Designing a nanobody against a PGL/p-HBAD biosynthesis glycosyltransferase

The target is a PGL/p-HBAD biosynthesis glycosyltransferase from Bacteroidales, possibly just one domain of it. The site spans helices, loops and short stretches of strand, mixing charged, polar and nonpolar side chains.

Target sequence: MTSLFPATPLITVVTVAYNSIGTLEKTIQSVITQDYGNTEYILIDGGSTDGSIDMIKKYASRLSAWISEKDNGIYHAMNKGIRMASGKWICFLNSGDVFADTSILNKVIQATTRLSGSPQIVYGNILVRNPDGTLTERIAKEPCNIHQMYFCHQSAFVKTSLMKNYLFDEHYKFSADLKFFKQCYYNRQAFIHLNLPVVIYDTNGISNTRREDGLRDNIAVVKSNRPRIKEIPVSSPSVFRNLLAKIN

Starting nanobody: QVQLQESGGGLVQPGGSLRLSCAASGRTSSDDARSWFRQAPGKEREFVAVAVGPGGGTFYADSVQGRFTVSRDDAKNTVYLQMNSLKPEDTAVYYCAINMKGSSGRLLIYWGQGTQVTVSS

This is the structural model for those sequences.
Amino acid sequence: MTSLFPATPLITVVTVAYNSIGTLEKTIQSVITQDYGNTEYILIDGGSTDGSIDMIKKYASRLSAWISEKDNGIYHAMNKGIRMASGKWICFLNSGDVFADTSILNKVIQATTRLSGSPQIVYGNILVRNPDGTLTERIAKEPCNIHQMYFCHQSAFVKTSLMKNYLFDEHYKFSADLKFFKQCYYNRQAFIHLNLPVVIYDTNGISNTRREDGLRDNIAVVKSNRPRIKEIPVSSPSVFRNLLAKIN
Amino acid sequence: QVQLQESGGGLVQPGGSLRLSCAASGRTSSDDARSWFRQAPGKEREFVAVAVGPGGGTFYADSVQGRFTVSRDDAKNTVYLQMNSLKPEDTAVYYCAINMKGSSGRLLIYWGQGTQVTVSS
Repeated sequence: MTSLFPATPLITVVTVAYNSIGTLEKTIQSVITQDYGNTEYILIDGGSTDGSIDMIKKYASRLSAWISEKDNGIYHAMNKGIRMASGKWICFLNSGDVFADTSILNKVIQATTRLSGSPQIVYGNILVRNPDGTLTERIAKEPCNIHQMYFCHQSAFVKTSLMKNYLFDEHYKFSADLKFFKQCYYNRQAFIHLNLPVVIYDTNGISNTRREDGLRDNIAVVKSNRPRIKEIPVSSPSVFRNLLAKIN
Repeated sequence: QVQLQESGGGLVQPGGSLRLSCAASGRTSSDDARSWFRQAPGKEREFVAVAVGPGGGTFYADSVQGRFTVSRDDAKNTVYLQMNSLKPEDTAVYYCAINMKGSSGRLLIYWGQGTQVTVSS
């Protein structure tokens, strides 16, 4: 018997990594230094060749499971982690991102126990690490019908059964997470915003060379989820016009 | 089932040193990580240091890097925290923790009761 405390729900944390030797250790360290005492830590490596696998092996005693094998993009890897997950809640902390402090998992769970009802998706804010090392908090948006993400995916904790029911659509290169959360929105799943920073996000890893592909995916997601009976207004017309120009 | 006993806390002047010890009893493994956290009055508990276990090395919070050293003696089932160049900001209750991997692969944590460290200016 591991504890006589009130039930502490199991949280699955999934880290996806591919040729991430320069960033992987800080991500792992941020998970294993959490003060939450009931976690499942799953690491999915995409067949790295840069020393990432040796780094994973260094920390293997602190992982619940890990695999290394070729994948067909980030959502393929994330789906492997979803299939392996057994927690009540699942969250993703991909290589390069870190939790904002060592009490984040506890804060999230304590906040969810104070809520009435049965939340399916709990999400927070992020701290954006600027090139000069300063941090800026970005406040998450409430879910609505727009072609942009409401919140940083790494700040979200999702009921594992919900995520297993949908899985990410691997045909999208950048926006399968938007599709997943819009499906949840249209299916009236309960989203709860926690007004706290969950993750530190590093902007140095964002590539402008993939921006057009990401925008194209966003438009496809919006079109695929559009209600047949009632139009929902697009909240960012200039982005929408730019994407329409590219598609036509 | 697993019991942790901290010792070595006390009052020390700024710039001084202390060594904390944490003896574990009950069923443990050399693969279990051994860590230190601290909590100052009115503040949240924060990570200090961890000795991950064989092959995994040690890791420190930025605020103590270069001043604190965590070590373990698996034969005595004990983890130590050597604290040098102490500052008033290091004043806190220091907690020992053992991070165990259960048979189902769950990562579990057990806490000691804490020992007070006071750095008087």

None of these binders has been made or tested; all structures and binding effects are computed. Numbering runs sequentially along each chain, without an antibody scheme. Target residues are identified as such, and all others belong to the binder. Each variant is built on and compared with the reference, the best design so far, initially the starting nanobody.

1. With Asp31 to Tyr, Asn99 to His and Leu108 to Gln, would the complex be more or less stable? Result: Far less stable, as predicted. The backbones of Asp31 (CDR1) and Asn99 (CDR3) originally hydrogen-bond to target Arg62. The variant docks differently, with Tyr31 against target Asn72 and Lys173, His99 bonding to target Asn218, and Gln108 on target Ile206.

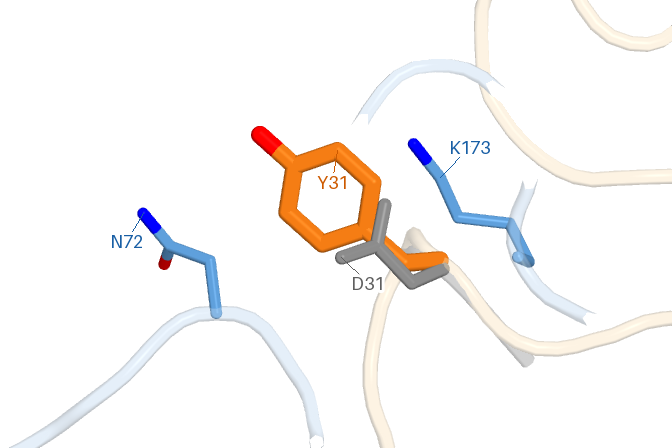
Asp31 to Tyr near target Asn72 and Lys173, with the old binder overlaid on the new pose (old side chain gray, new orange, target blue). Throughout, dashed lines are the polar contacts of just the one model drawn; a bond that most other predictions lack is treated as absent in the text.

2. Would Asn99 to Gln tighten or loosen the grip? Result: Loosen it greatly, in the model. Glutamine offers the same amide on a longer arm, yet the pose that bonds Asn99 to target Arg62 gives way to no reliable placement. The contacts do not reveal why.

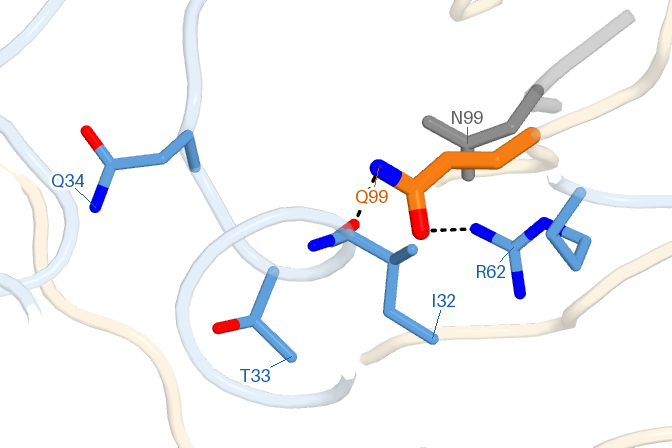
Asn99 to Gln with target Ile32, Thr33, Gln34 and Arg62.

3. Is Asp31 to Leu favourable for binding? Result: Strongly unfavourable, by prediction. No convincing pose emerges. Although Asp31 bonds through its backbone, its negative charge may suit the surroundings of target Arg62 better than a hydrocarbon does.

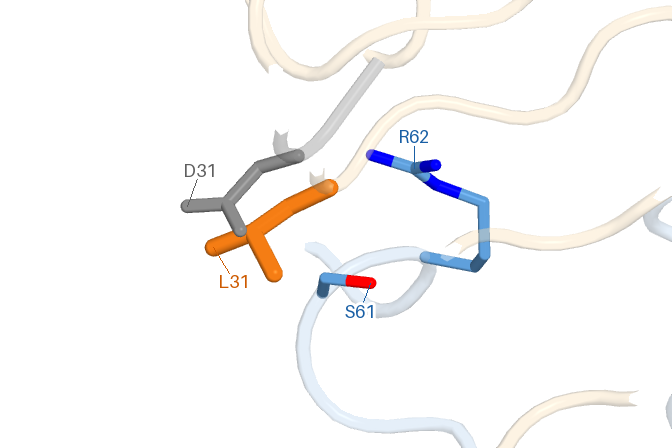
Asp31 to Leu beside target Ser61 and Arg62.

4. Do Gly56 to Val, Leu108 to Lys and Ile109 to Lys strengthen, weaken or preserve binding? Result: Strengthen it, by this estimate. In CDR2, Val56 rests against target Lys58 and Tyr59, which glycine only grazed. In CDR3, Lys108 turns a glancing contact with target Asn38 into packing. Lys109 still meets target Gly37, adds a backbone-to-backbone bond there and reaches target Asp35, whose charge should suit it. The credit cannot be divided, and all three enter the reference.

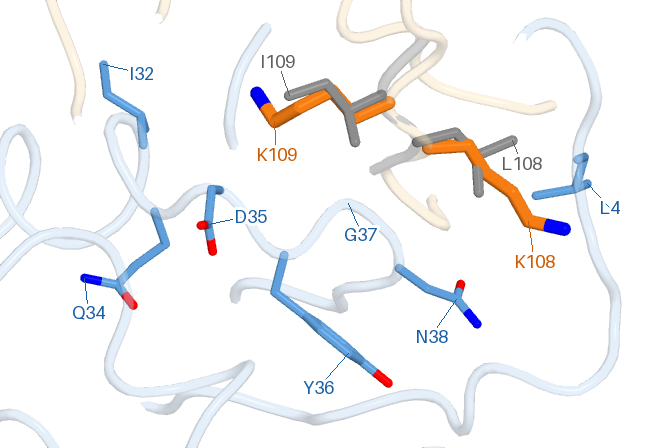
Ile109 to Lys and Leu108 to Lys near target Asp35, Gly37 and Asn38.

5. Would Phe59 to Gly, Arg106 to Lys and Leu107 to Tyr make the complex more or less stable? Result: Much less stable, as computed, with no dependable pose. Glycine removes the ring covering target Gln29, Ile32 and Thr33. That is a plausible cause, but the side chains against target Leu10 (position 106) and Arg62 (position 107) change too.

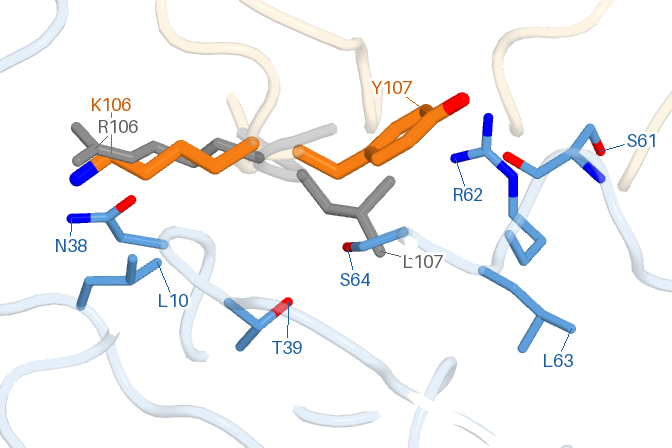
Leu107 to Tyr and Arg106 to Lys, overlaid on the earlier pose, near target Leu10, Thr39 and Arg62.

6. On the present reference, would Asn99 to Gln tighten or loosen the grip? Result: Tighten it, the model predicts. Gln99 keeps the backbone bond to target Arg62 and adds one from its longer side chain. Lys109 meanwhile trades packing on target Asp35 for a bond to the backbone of target Gln34. The contrast with variant 2 suggests that glutamine helps once other contacts secure the pose. Gln99 joins the reference.

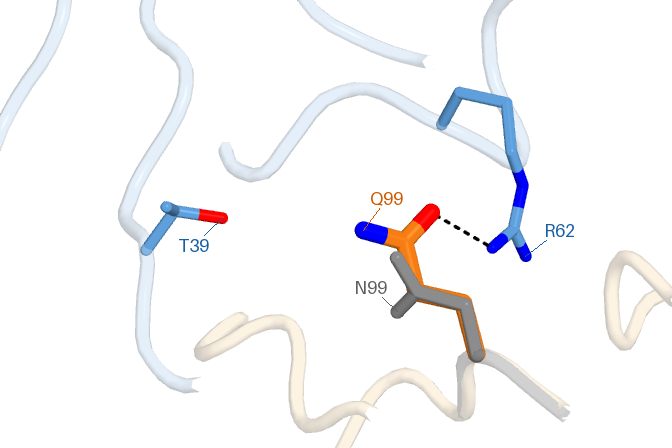
Asn99 to Gln beside target Thr39 and Arg62.

7. Are Ala33 to Asp, Val52 to Leu and Gln99 to Gly favourable for binding? Result: Unfavourable, by prediction. Positions 33 and 52 still pack against target Arg62; Asp33 adds a salt bridge to it, and Leu52 also reaches target Ile32 and Tyr59. However, Gly99 has no side chain to bond with, and Lys109 loses its bond to target Gln34. These losses may outweigh the gains.

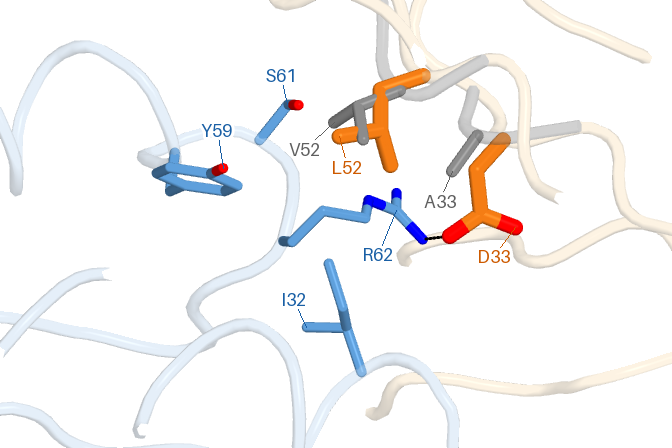
Val52 to Leu and Ala33 to Asp near target Ile32, Tyr59 and Arg62.

8. Do Ala33 to Gln, Gln99 to Asp and Arg106 to Tyr strengthen, weaken or preserve binding? Result: Weaken it, by this estimate. Gln33 gains a bond to the backbone of target Ile32, and position 106 moves from target Leu10 to Glu40. Asp99, despite its complementary charge, holds target Arg62 only by a backbone bond, perhaps because it is too short.

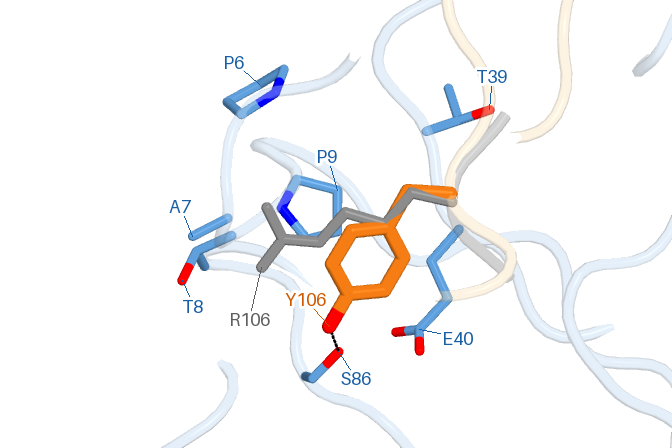
Arg106 to Tyr near target Thr39, Glu40 and Ser86.

9. Would Gly55 to Pro leave the complex more or less stable? Result: About equally stable, in the model. Proline leans on target Lys58, which glycine only brushes, but this peripheral contact seems to add little. The reference keeps glycine.

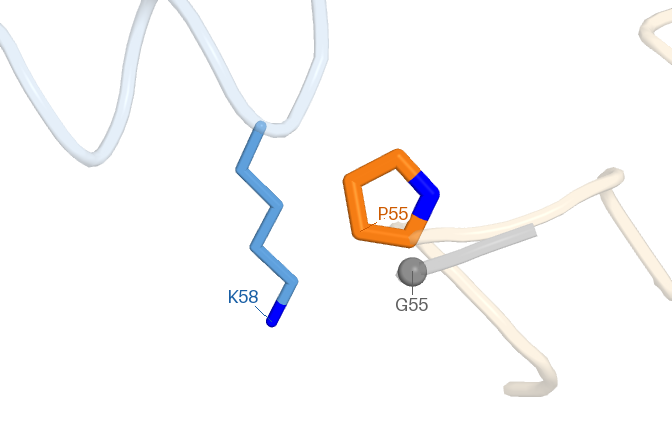
Gly55 to Pro beside target Lys58.

10. Would Val52 to Gln, Lys101 to Ser and Leu107 to Asn tighten or loosen the grip? Result: Loosen it sharply, as predicted. The pose shifts, and target Arg62 loses its packing with positions 33, 52 and 107 and its bond to the Gln99 side chain. Ser101 bonds to the backbone of target Ser61 instead of Ala60 and Leu63, while Asn107 bonds to target Thr39 without the former backbone pairing. Polar replacements probably cradle the arginine's hydrocarbon stem poorly.

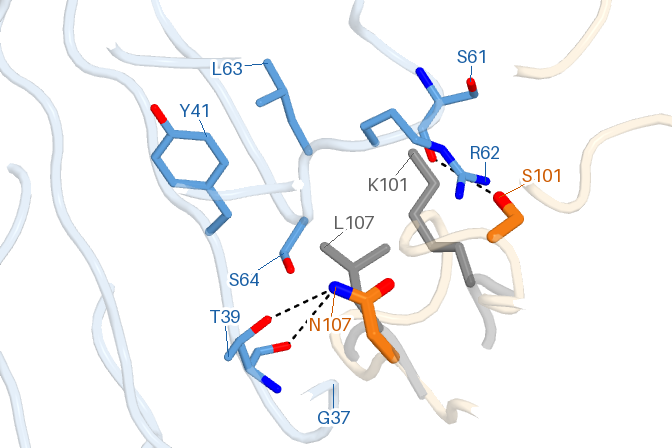
Leu107 to Asn and Lys101 to Ser near target Thr39, Ser61 and Arg62.

11. Are Phe59 to Tyr, Gln99 to Leu and Lys101 to Tyr favourable for binding? Result: Very unfavourable, as computed. The binder finds no trustworthy pose. Leucine cannot reproduce glutamine's side-chain bond to target Arg62, and tyrosine lacks the lysine amine that suits the target's backbone carbonyls. Either could matter, as could the added hydroxyl at 59.

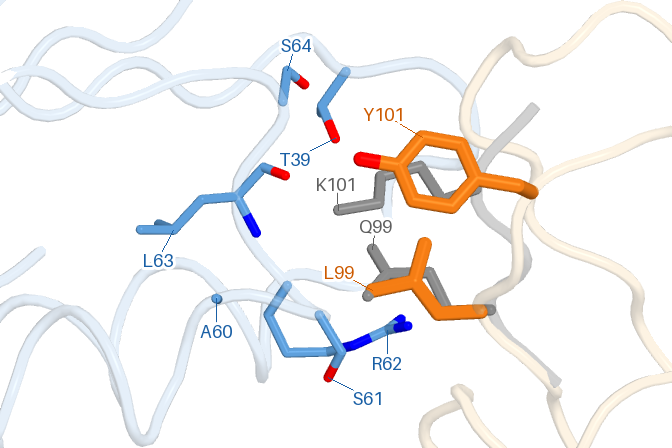
Lys101 to Tyr and Gln99 to Leu, overlaid on the earlier pose, near target Ala60, Arg62 and Leu63.

12. Do Gly55 to Gln, Phe59 to Pro and Arg106 to Leu strengthen, weaken or preserve binding? Result: Weaken it greatly, by this estimate. Gln55 makes no lasting contact, Pro59 loses target Ile32, and Leu106 adds target Glu40 to Leu10. The Arg45 salt bridge to target Asp35 and the Gln99 side-chain bond also vanish, suggesting a wider disturbance.

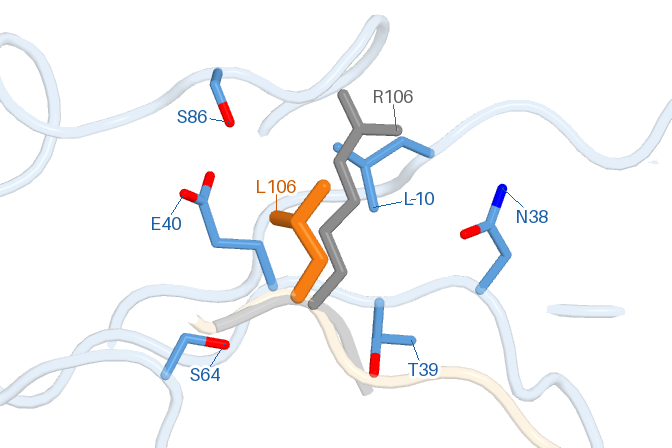
Arg106 to Leu near target Leu10 and Glu40.

13. With Val56 to Leu, would the complex be more or less stable? Result: Far less stable, by prediction. Leucine keeps target Lys58 but loses target Tyr59, despite being larger. Valine's branching close to the backbone may fit better, though one lost contact hardly explains so large a drop.

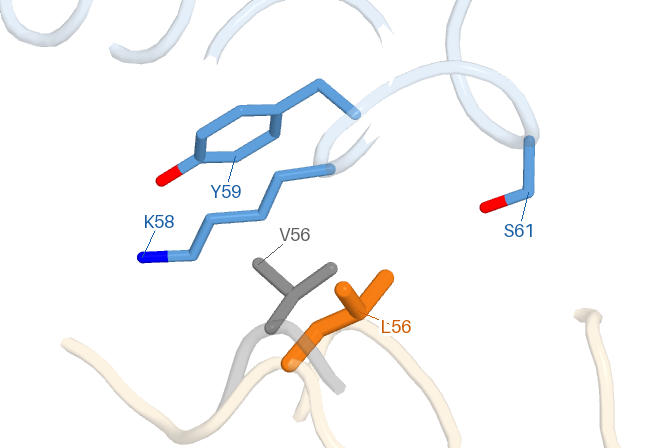
Val56 to Leu near target Lys58, Tyr59 and Ser61.

14. Would Leu107 to Phe tighten or loosen the grip? Result: Probably neither, in the model. The ring keeps the backbone pairing with target Thr39 and spreads from target Arg62 onto Thr39 and Leu63. Elsewhere, Phe59 exchanges target Thr33 for Tyr59, and the backbone bond to target Gly37 passes from Lys109 to Lys108. Leucine stays.

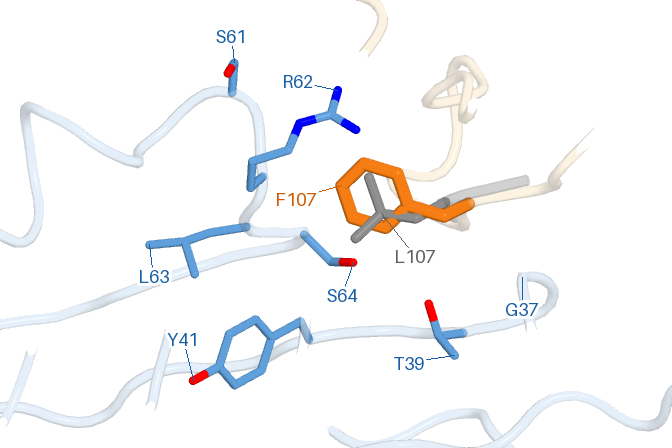
Leu107 to Phe near target Thr39, Arg62 and Leu63.

15. Are Gly55 to Asp, Val56 to Thr and Arg106 to Tyr favourable for binding? Result: They look neutral in the prediction. Threonine, shaped like valine, retains target Lys58 and Tyr59 and bonds to the former's backbone. Tyr106 extends from target Leu10 to Glu40 and Ser86, while Asp55 finds no steady partner and Lys109 stops packing on target Gly37. The reference is unchanged.

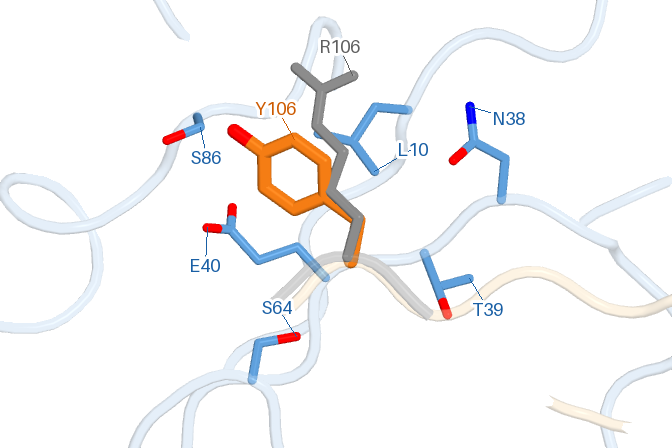
Arg106 to Tyr near target Leu10, Glu40 and Ser86.

16. Does Val52 to Thr strengthen, weaken or preserve binding? Result: Weakens it, by this estimate. Valine packs against target Arg62, whereas threonine only skims it, and Lys109 loses its bond to target Gln34. With the shape nearly unchanged, the likely cost is replacing a methyl with a hydroxyl.

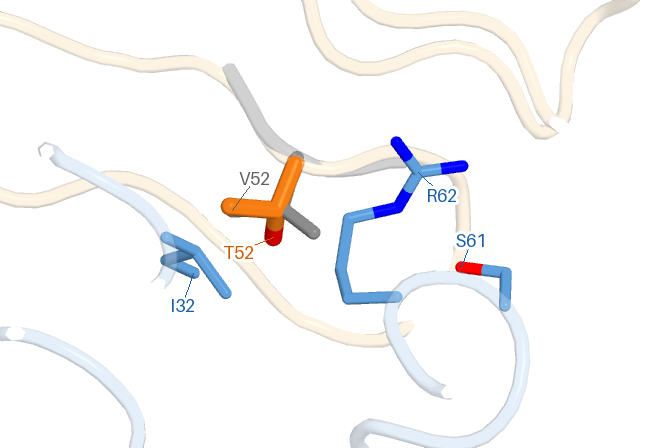
Val52 to Thr near target Ile32, Ser61 and Arg62.

The best design is variant 6, carrying Val56, Gln99, Lys108 and Lys109. It is predicted to bind far better than the start, with a confidently modelled interface.

Final nanobody: QVQLQESGGGLVQPGGSLRLSCAASGRTSSDDARSWFRQAPGKEREFVAVAVGPGVGTFYADSVQGRFTVSRDDAKNTVYLQMNSLKPEDTAVYYCAIQMKGSSGRLKKYWGQGTQVTVSS

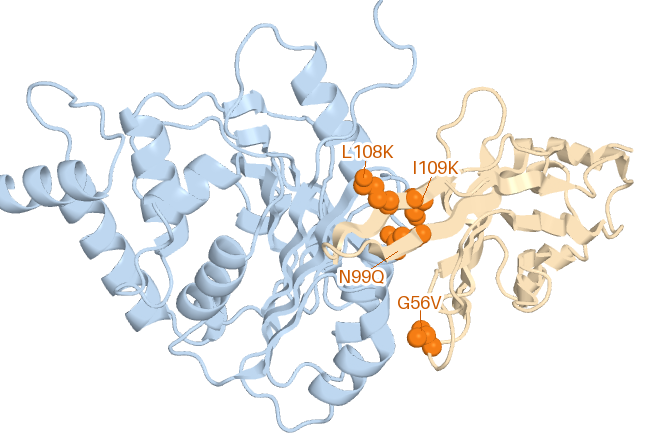
The final complex, with the target pale blue, the binder pale orange and side chains that differ from the start as orange spheres.

What does this target want? The predictions favour surrounding target Arg62 with nonpolar packing from Ala33, Val52 and Leu107 (or Phe107), backed by hydrogen bonds from the Asp31 backbone and from Gln99, which helps only alongside Val56, Lys108 and Lys109. They favour a compact, branched residue at 56 against target Lys58 and Tyr59, and retain Phe59 over target Ile32. CDR3 pairs its backbone with target Gly37 and Thr39, while Lys101 bonds to the backbone of target Ala60 and Leu63. Framework Phe37, Arg45 and Trp111 gather around target Asp35, with Phe47 on target Thr33 and Thr102 and Glu44 bridging to target Lys107; none of these is varied.

Positions 55 and 106 appear to tolerate some change. The predictions argue against leucine at 31 or 56, polar residues at 52 and, less certainly because other substitutions accompany them, losing the ring at 59, the lysine at 101 or the side-chain bond at 99.